# Nanobody mutants against the small subunit of nitrite reductase

The nanobody covers a surface made mostly of β-strands, with an adjoining helical stretch and loop, on the nitrite reductase (NADH) small subunit from Pseudomonadota. The patch mixes hydrophobic, polar and charged side chains.

Target sequence: MSQSTTQRVESLTNTDAWQAVCEQRDLVSNSGVVVWHDGAQVALFYLPGVHGKTLYAVDNHDPQSGANVIGRGLVGSLKGDLVVASPIYKQHFRLEDGSCLEYPQQRLRVWPVRLNGGVVEVGVA

Starting nanobody (VHH): QLQLVESGGGLVQAGGSMRLSCAASRNVANDQVGWHRQAPGKQRELVAKIGRSLKSYADSVKGRFTISRDNTKNTVYLQMNSLKVEDTAVYYCAAFIQADGELYWGQGTQVTVSS

The predicted pose of the binder on its target:
Amino acid sequence: MSQSTTQRVESLTNTDAWQAVCEQRDLVSNSGVVVWHDGAQVALFYLPGVHGKTLYAVDNHDPQSGANVIGRGLVGSLKGDLVVASPIYKQHFRLEDGSCLEYPQQRLRVWPVRLNGGVVEVGVA
Amino acid sequence: QLQLVESGGGLVQAGGSMRLSCAASRNVANDQVGWHRQAPGKQRELVAKIGRSLKSYADSVKGRFTISRDNTKNTVYLQMNSLKVEDTAVYYCAAFIQADGELYWGQGTQVTVSS
Repeated sequence: MSQSTTQRVESLTNTDAWQAVCEQRDLVSNSGVVVWHDGAQVALFYLPGVHGKTLYAVDNHDPQSGANVIGRGLVGSLKGDLVVASPIYKQHFRLEDGSCLEYPQQRLRVWPVRLNGGVVEVGVA
Repeated sequence: QLQLVESGGGLVQAGGSMRLSCAASRNVANDQVGWHRQAPGKQRELVAKIGRSLKSYADSVKGRFTISRDNTKNTVYLQMNSLKVEDTAVYYCAAFIQADGELYWGQGTQVTVSS
């Protein structure tokens, strides 16, 4: 299988809290892609068919299992909320704020995330 | 597990060039690999990163440093041109392997830029 060799060059940004982490074409629609950002594993969820916000950044660390698996979770909609289900214990986290539907004490950290000219940028949580 | 071995460091005069190598013990072609540096008395900082499709550079090195990858050798390079005394640091290779959920570090290589 041949790989595309097109490589984009960007500055690492450490001012005003935005850092380039990947390109839009690196994202997988309706699934998570995990990046290392600011000492943490961050799962990026790209939802291009959703009206409004299409890109979410949450912890990859599942607080119930202790495993770094949230990026492999199933994305869906429950009662109007976009959620990701942990692949281990199936609890649902809201992508907007990281809150858990089943267990109020569980929360994923969320990061600001944006597309800037085809580059995915993540901020400070 | 993954081993990362840096090489290519040493002493160089300001304005000179140097190439660092980071040899990985297995394929890292689709993983994020970066170079970090730590100068005496300073915090370790990310200098350059290469992923599947994106190269990124700290502003202090952009235009002078180039990160590249040779996937046939599982090796990532940092070409450092127009070196300045402030580039003096220990340089560390780091790879984030998504499949492992782990960040791996090399042991570092010293770069010293003399005036």

Every structure and outcome here is a computed prediction, and none is an experimental measurement. Numbering runs sequentially along each chain and follows no antibody scheme. Each mutant is built from and compared with the parent sequence, meaning the best design so far, and all mutations are in the binder.

## 1. p.Arg52Gln and p.Ser53Tyr

In CDR2, Arg52 forms a salt bridge with target Asp26, and Ser53 hydrogen-bonds to target Glu23. When p.Arg52Gln and p.Ser53Tyr are introduced into the parent sequence, predicted binding declines sharply.

No reliable pose emerges. Lost charge and added bulk could each disturb the pairing with these acidic residues, but their effects cannot be separated here.

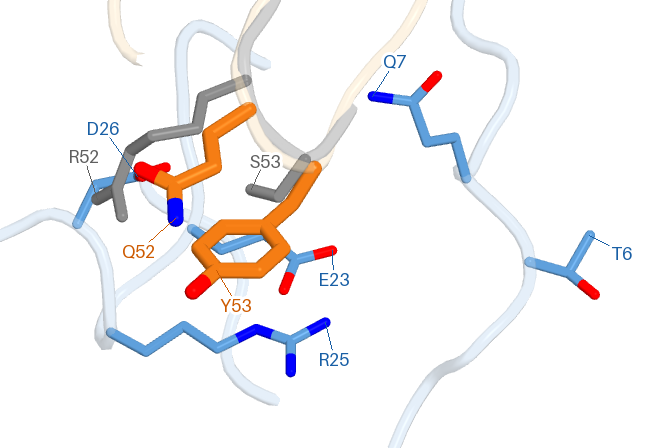
Mutations p.Arg52Gln and p.Ser53Tyr near target Glu23, Arg25 and Asp26, with old side chains in gray, new ones in orange and target residues in blue. Dashes in these pictures mark polar contacts in a single prediction; the description keeps to bonds found in a majority of the models.

## 2. p.Gln32His

Gln32 in CDR1 rests against target Val35 and hydrogen-bonds to the backbone of target Trp36. It seems that p.Gln32His is strongly unfavorable to predicted binding.

The binder cannot be placed with confidence. A rigid imidazole ring probably cannot reach the target backbone as the flexible amide does.

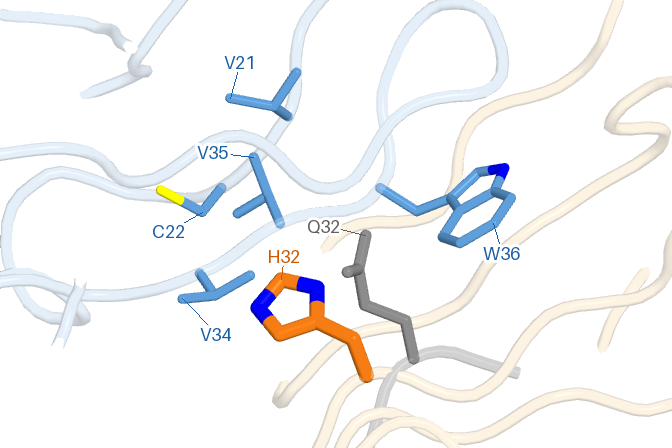
Mutation p.Gln32His beside target Val34, Val35 and Trp36.

## 3. p.Arg52Leu

Mutant p.Arg52Leu replaces the CDR2 arginine that pairs with target Asp26; modelled binding is diminished.

Its pose is uncertain. Leucine offers a carboxylate neither charge nor hydrogen bonds, which likely accounts for the decline.

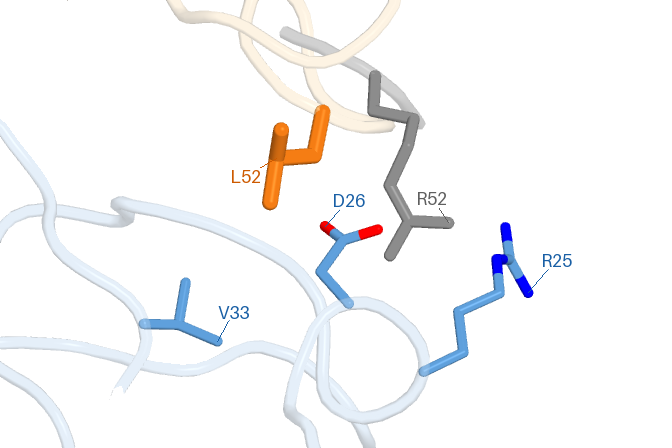
Mutation p.Arg52Leu with target Arg25, Asp26 and Val33.

## 4. p.Leu54Val

Leu54 in CDR2 lies against target Ala20, Cys22 and Glu23. When p.Leu54Val is introduced, predicted binding improves, and the mutation joins the parent sequence.

Valine keeps the same neighbors, while the pose shifts and binder Lys49 gains a hydrogen bond to the backbone of target Trp36. The shorter side chain may let the nanobody settle more comfortably against the strands.

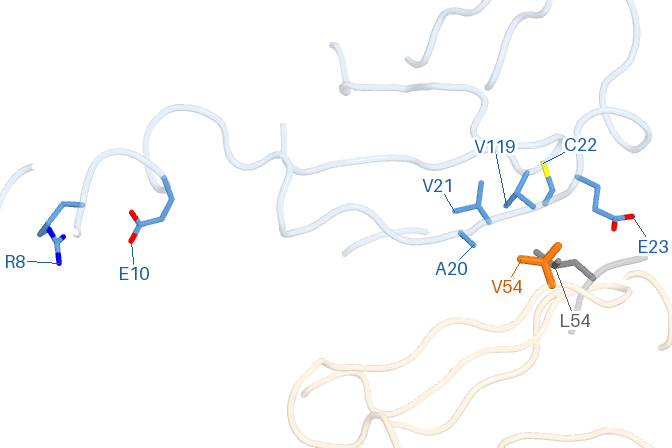
Mutation p.Leu54Val beside target Ala20, Val21, Cys22 and Glu23.

## 5. p.Gln98Arg

Gln98 in CDR3 only grazes target Val33 and Val34 in the current parent. The prediction suggests that p.Gln98Arg is favorable to binding, so it is carried forward.

Arg98 packs against target Val33. No salt bridge appears, so the benefit may come from the long hydrocarbon stem of arginine covering a nonpolar surface.

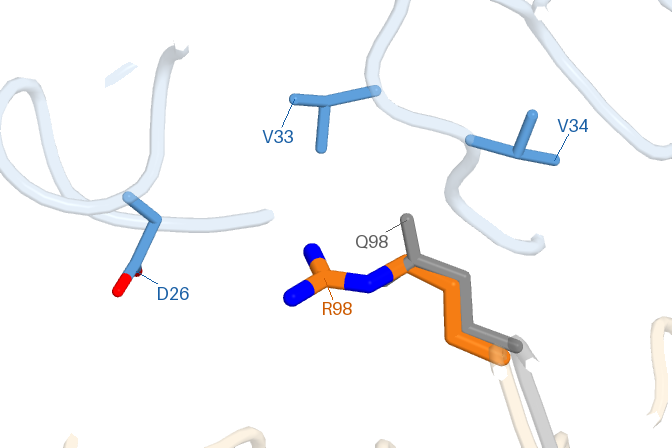
Mutation p.Gln98Arg with target Asp26, Val33 and Val34.

## 6. p.Phe96Leu

Phe96 in CDR3 contacts target Val34, Val35, Trp36 and Gln41. In mutant p.Phe96Leu, computed binding is diminished.

Leucine touches the same residues, but the backbone of binder Gly101 loses its hydrogen bond to target Gln41. Binder Gln32 gains a bond to the backbone of target Val21, and binder His36 and Lys49 pack against target Trp36, without making up the loss. The broad aromatic ring probably fills this site better.

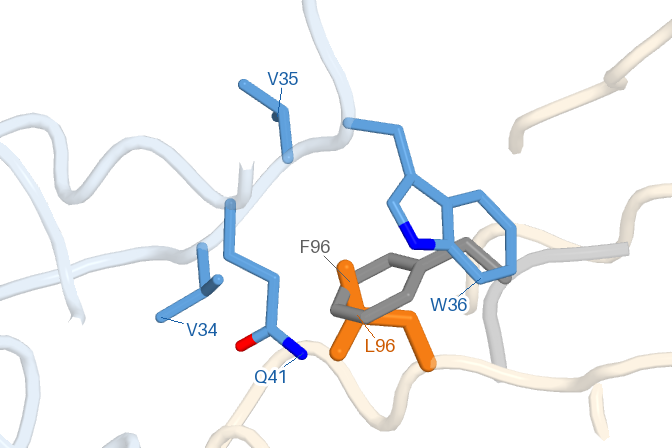
Mutation p.Phe96Leu among target Val34, Val35, Trp36 and Gln41.

## 7. p.Tyr57Thr

Tyr57 in CDR2 makes only glancing contact with target Gln19. When p.Tyr57Thr enters the parent sequence, modelled binding declines.

Thr57 has no consistent target contact, although binder Val54 now meets target Val21. The contacts do not readily explain the decline; tyrosine may help support the shape of CDR2.

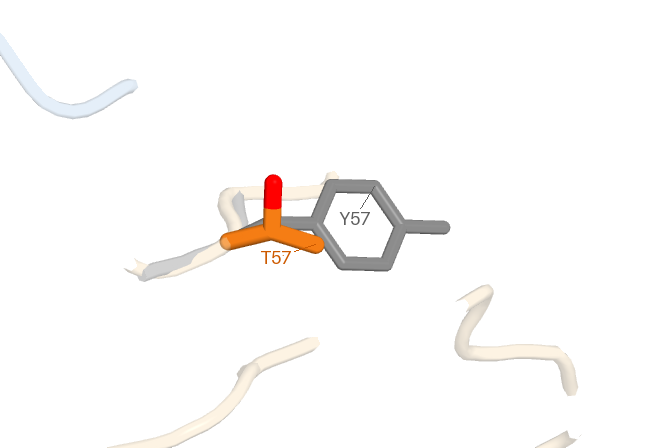
Mutation p.Tyr57Thr, with no target residue near enough to be drawn.

## 8. p.Gln32Ala and p.Gln98Arg's position: p.Arg98Trp

Gln32 in CDR1 touches target Val35 and Trp36 and bonds to the latter's backbone, while Arg98 in CDR3 leans on target Val33. Together, p.Gln32Ala and p.Arg98Trp seem highly unfavorable to predicted binding.

No dependable pose is found. Alanine cannot make the side-chain hydrogen bond, and tryptophan may crowd its site, so either mutation could be responsible.

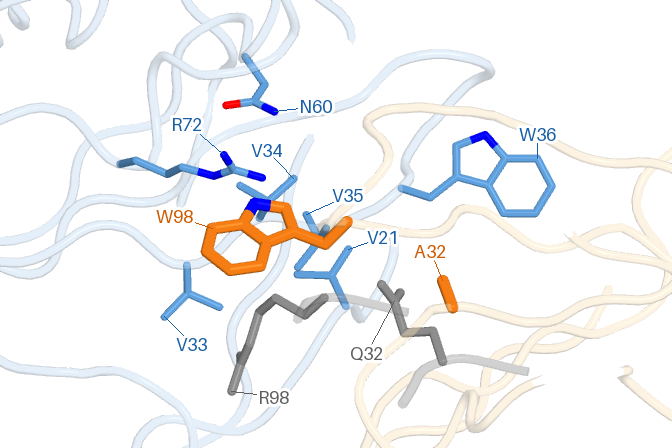
Mutations p.Gln32Ala and p.Arg98Trp around target Val33, Val34, Val35 and Trp36.

## 9. p.Arg52Trp

Binder Arg52 now forms salt bridges with target Glu23 and Asp26, while lying against the like-charged target Arg25. In mutant p.Arg52Trp, predicted binding is greatly diminished.

Tryptophan contacts target Cys22, Asp26 and Val35, and binder Val54 loses touch with target Glu23. The new packing is apparently a poor substitute for charge pairing.

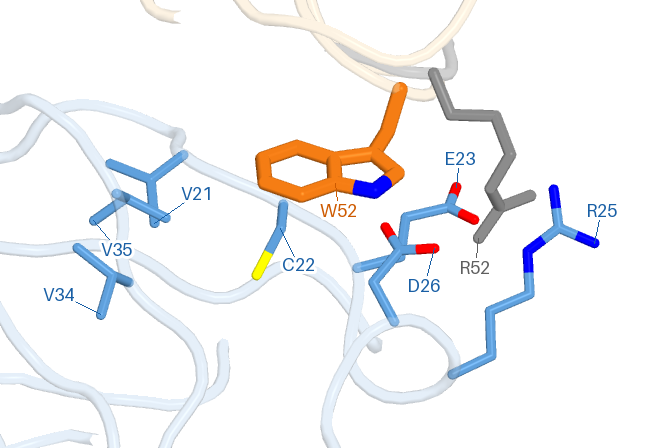
Mutation p.Arg52Trp with target Cys22, Glu23, Asp26 and Val35.

## 10. p.Arg52Gln

Here glutamine replaces the CDR2 arginine bridging target Glu23 and Asp26, with binder Ser53 left intact. When p.Arg52Gln is introduced alone, computed binding declines steeply.

Gln52 scarcely reaches target Asp26. Polarity without the length and charge of arginine seems insufficient, and this mutation may explain much of the result for mutant 1.

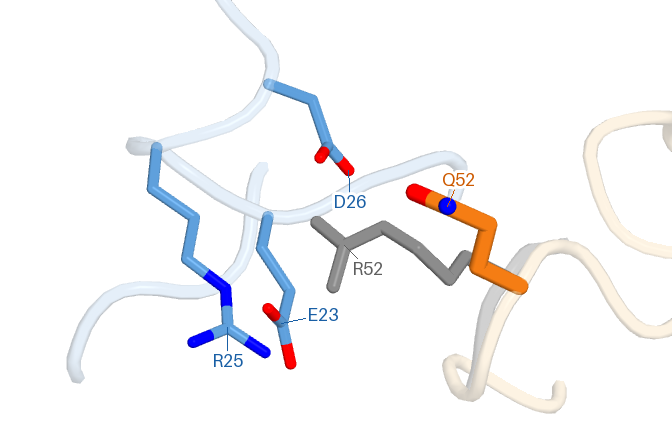
Mutation p.Arg52Gln near target Glu23, Arg25 and Asp26.

## 11. p.Ser56His and p.Leu103Val

Ser56 in CDR2 brushes target Gln19 and Ala20, and Leu103 in CDR3 rests on target Trp36. It seems that p.Ser56His and p.Leu103Val together are favorable to modelled binding, and both enter the parent sequence.

His56 packs against target Gln19, as does binder Lys49, which gives up its bond to the backbone of target Trp36. Val103 stays on that tryptophan, joined by binder His36 and Ala94. Histidine may add useful surface while the smaller valine lets its neighbors close in, but neither can be credited alone.

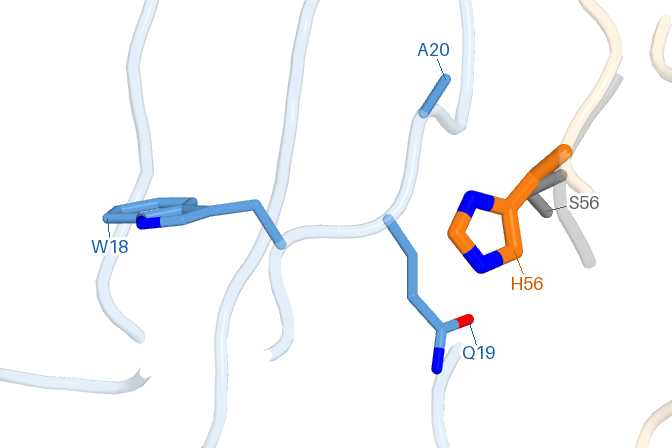
Mutation p.Ser56His beside target Trp18, Gln19 and Ala20.

## 12. p.Ser53Asn and p.Lys55Leu

In CDR2, Ser53 hydrogen-bonds to target Glu23, and Lys55 lightly touches target Ala20. The mutant carries p.Ser53Asn and p.Lys55Leu; predicted binding is severely diminished.

Asn53 keeps the bond and presses against target Glu23, while Leu55 remains marginal. However, packing is lost between binder Arg52 and target Arg25, and between binder Val54 and target Glu23. Either mutation may unsettle the loop.

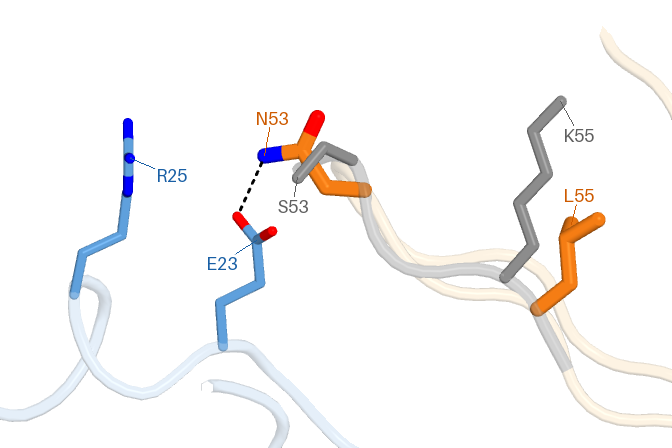
Mutations p.Ser53Asn and p.Lys55Leu with target Glu23 and Arg25.

## 13. p.Ala94Thr and p.Gly101Glu

In CDR3, Ala94 touches target Trp36, and the Gly101 backbone hydrogen-bonds to target Gln41. When p.Ala94Thr and p.Gly101Glu are introduced, binding is expected to decline.

Both contacts persist, and Glu101 adds a salt bridge to target Arg72. The pose shifts, bringing binder His36, Arg44 and His56 into contact with target Leu12, Thr13 and Asp16, respectively. These gains do not explain the decline, though the larger side chains may force a poorer overall fit.

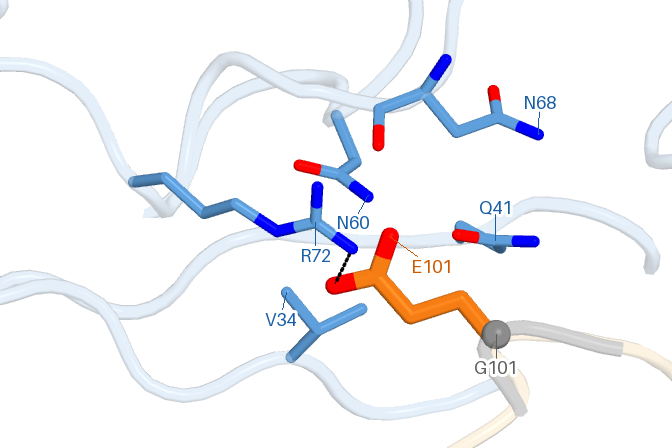
Mutation p.Gly101Glu near target Gln41 and Arg72, with the old binder laid onto the new pose.

## 14. p.Arg52Glu and p.Phe96His

Binder Arg52 pairs with target Glu23 and Asp26, while binder Phe96 covers target Val34 through Trp36 and Gln41. Placed in the parent sequence, p.Arg52Glu and p.Phe96His appear very unfavorable to predicted binding.

The arrangement of the complex is unresolved. Glutamate would likely repel the acidic patch, and histidine would bring polarity to a largely hydrophobic site, but their shares are unknown.

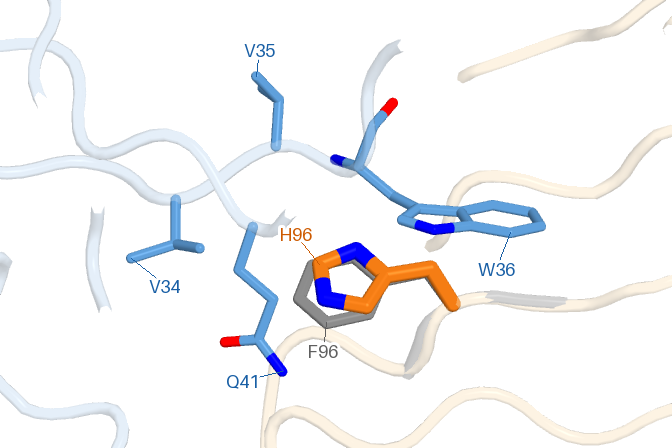
Mutation p.Phe96His with target Val34, Val35, Trp36 and Gln41, the mutant laid onto the parent's pose.

## 15. p.Arg52Ser

Mutant p.Arg52Ser shortens the CDR2 side chain that reaches target Glu23 and Asp26; computed binding is diminished.

Serine only skims target Asp26. The missing salt bridges are the likely cause, although the contacts do not show why serine costs less than glutamine.

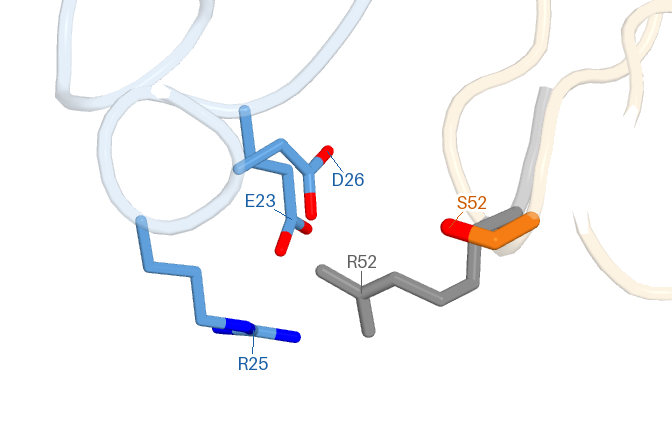
Mutation p.Arg52Ser near target Glu23, Arg25 and Asp26.

## 16. p.Lys49Val

Lys49 in CDR2 lies against target Gln19 and hydrogen-bonds to it. When p.Lys49Val is introduced, predicted binding holds about steady, and the parent keeps lysine.

Valine makes only faint contact with target Gln19. The lysine's bond may add little, perhaps because water can satisfy both partners.

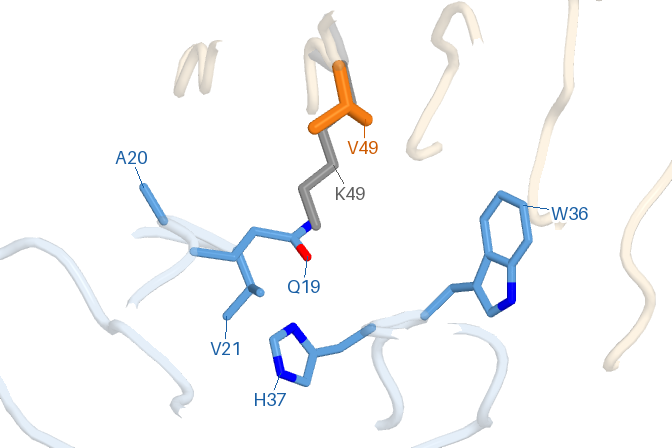
Mutation p.Lys49Val with target Gln19, Ala20 and Trp36.

## 17. p.Lys49His

Histidine replaces the same binder lysine, the partner of target Gln19. It seems that p.Lys49His is largely inconsequential for modelled binding, and the parent is retained.

Binder His49 and His56 both hydrogen-bond to the backbone of target Ala20, while binder Gln32 loses its packing against target Val35. The gains and losses plausibly cancel.

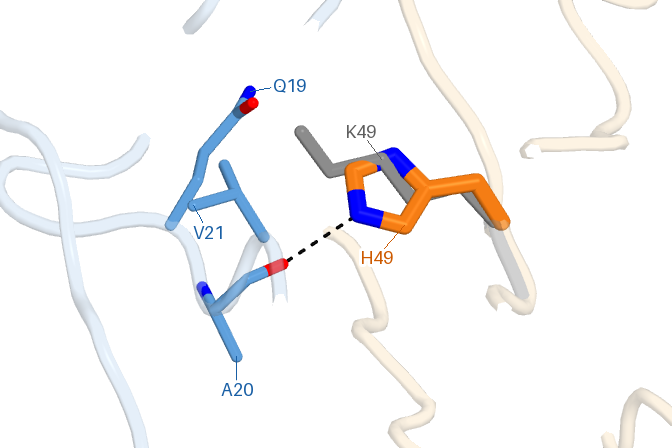
Mutation p.Lys49His near target Gln19, Ala20 and Val21, with the old binder laid onto the new pose.

## The best design

Mutant 11 ranks highest overall, carrying p.Leu54Val, p.Ser56His, p.Gln98Arg and p.Leu103Val. Its predicted binding is far better than that of the starting nanobody, and its interface is modelled with confidence.

Final sequence: QLQLVESGGGLVQAGGSMRLSCAASRNVANDQVGWHRQAPGKQRELVAKIGRSVKHYADSVKGRFTISRDNTKNTVYLQMNSLKVEDTAVYYCAAFIRADGEVYWGQGTQVTVSS

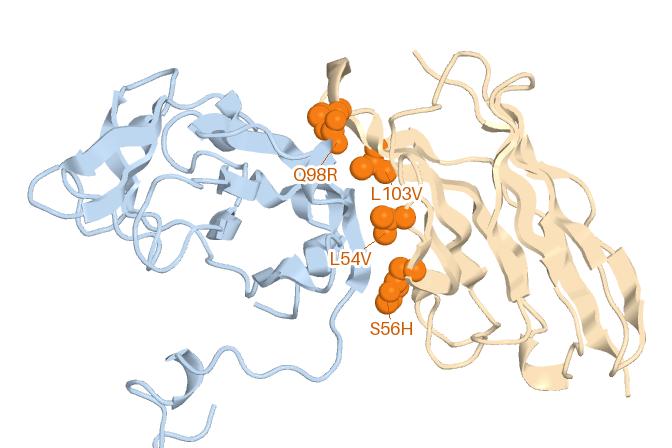
The whole final complex, with the target in pale blue, the binder in pale orange and side chains that differ from the start as orange spheres.

## What this target wants from a binder

Opposite target Glu23 and Asp26, the predictions favor a long, positively charged side chain: every tested replacement of binder Arg52 fares worse. Beside it, they favor a small hydrogen-bonding Ser53, tested only jointly with Lys55, and a compact Val54.

Along target Val33 through Trp36, they favor binder Gln32 for its backbone-reaching amide and Phe96 for its aromatic ring. Binder Arg98 also suits this strand, bonding to the backbone of target Val34 in the final model. Target Trp36 is further enclosed by the binder's small Ala94 and Val103 and its framework His36 and Trp105, while the Gly101 backbone engages target Gln41. Near target Gln19, the preferred binder has His56 and keeps Tyr57, whereas position 49 accepts lysine, valine or histidine.

The predictions argue against removing the charge at binder position 52, replacing the amide at 32, shrinking the side chain at 96 or enlarging 94 and 101 together, even when new contacts appear elsewhere.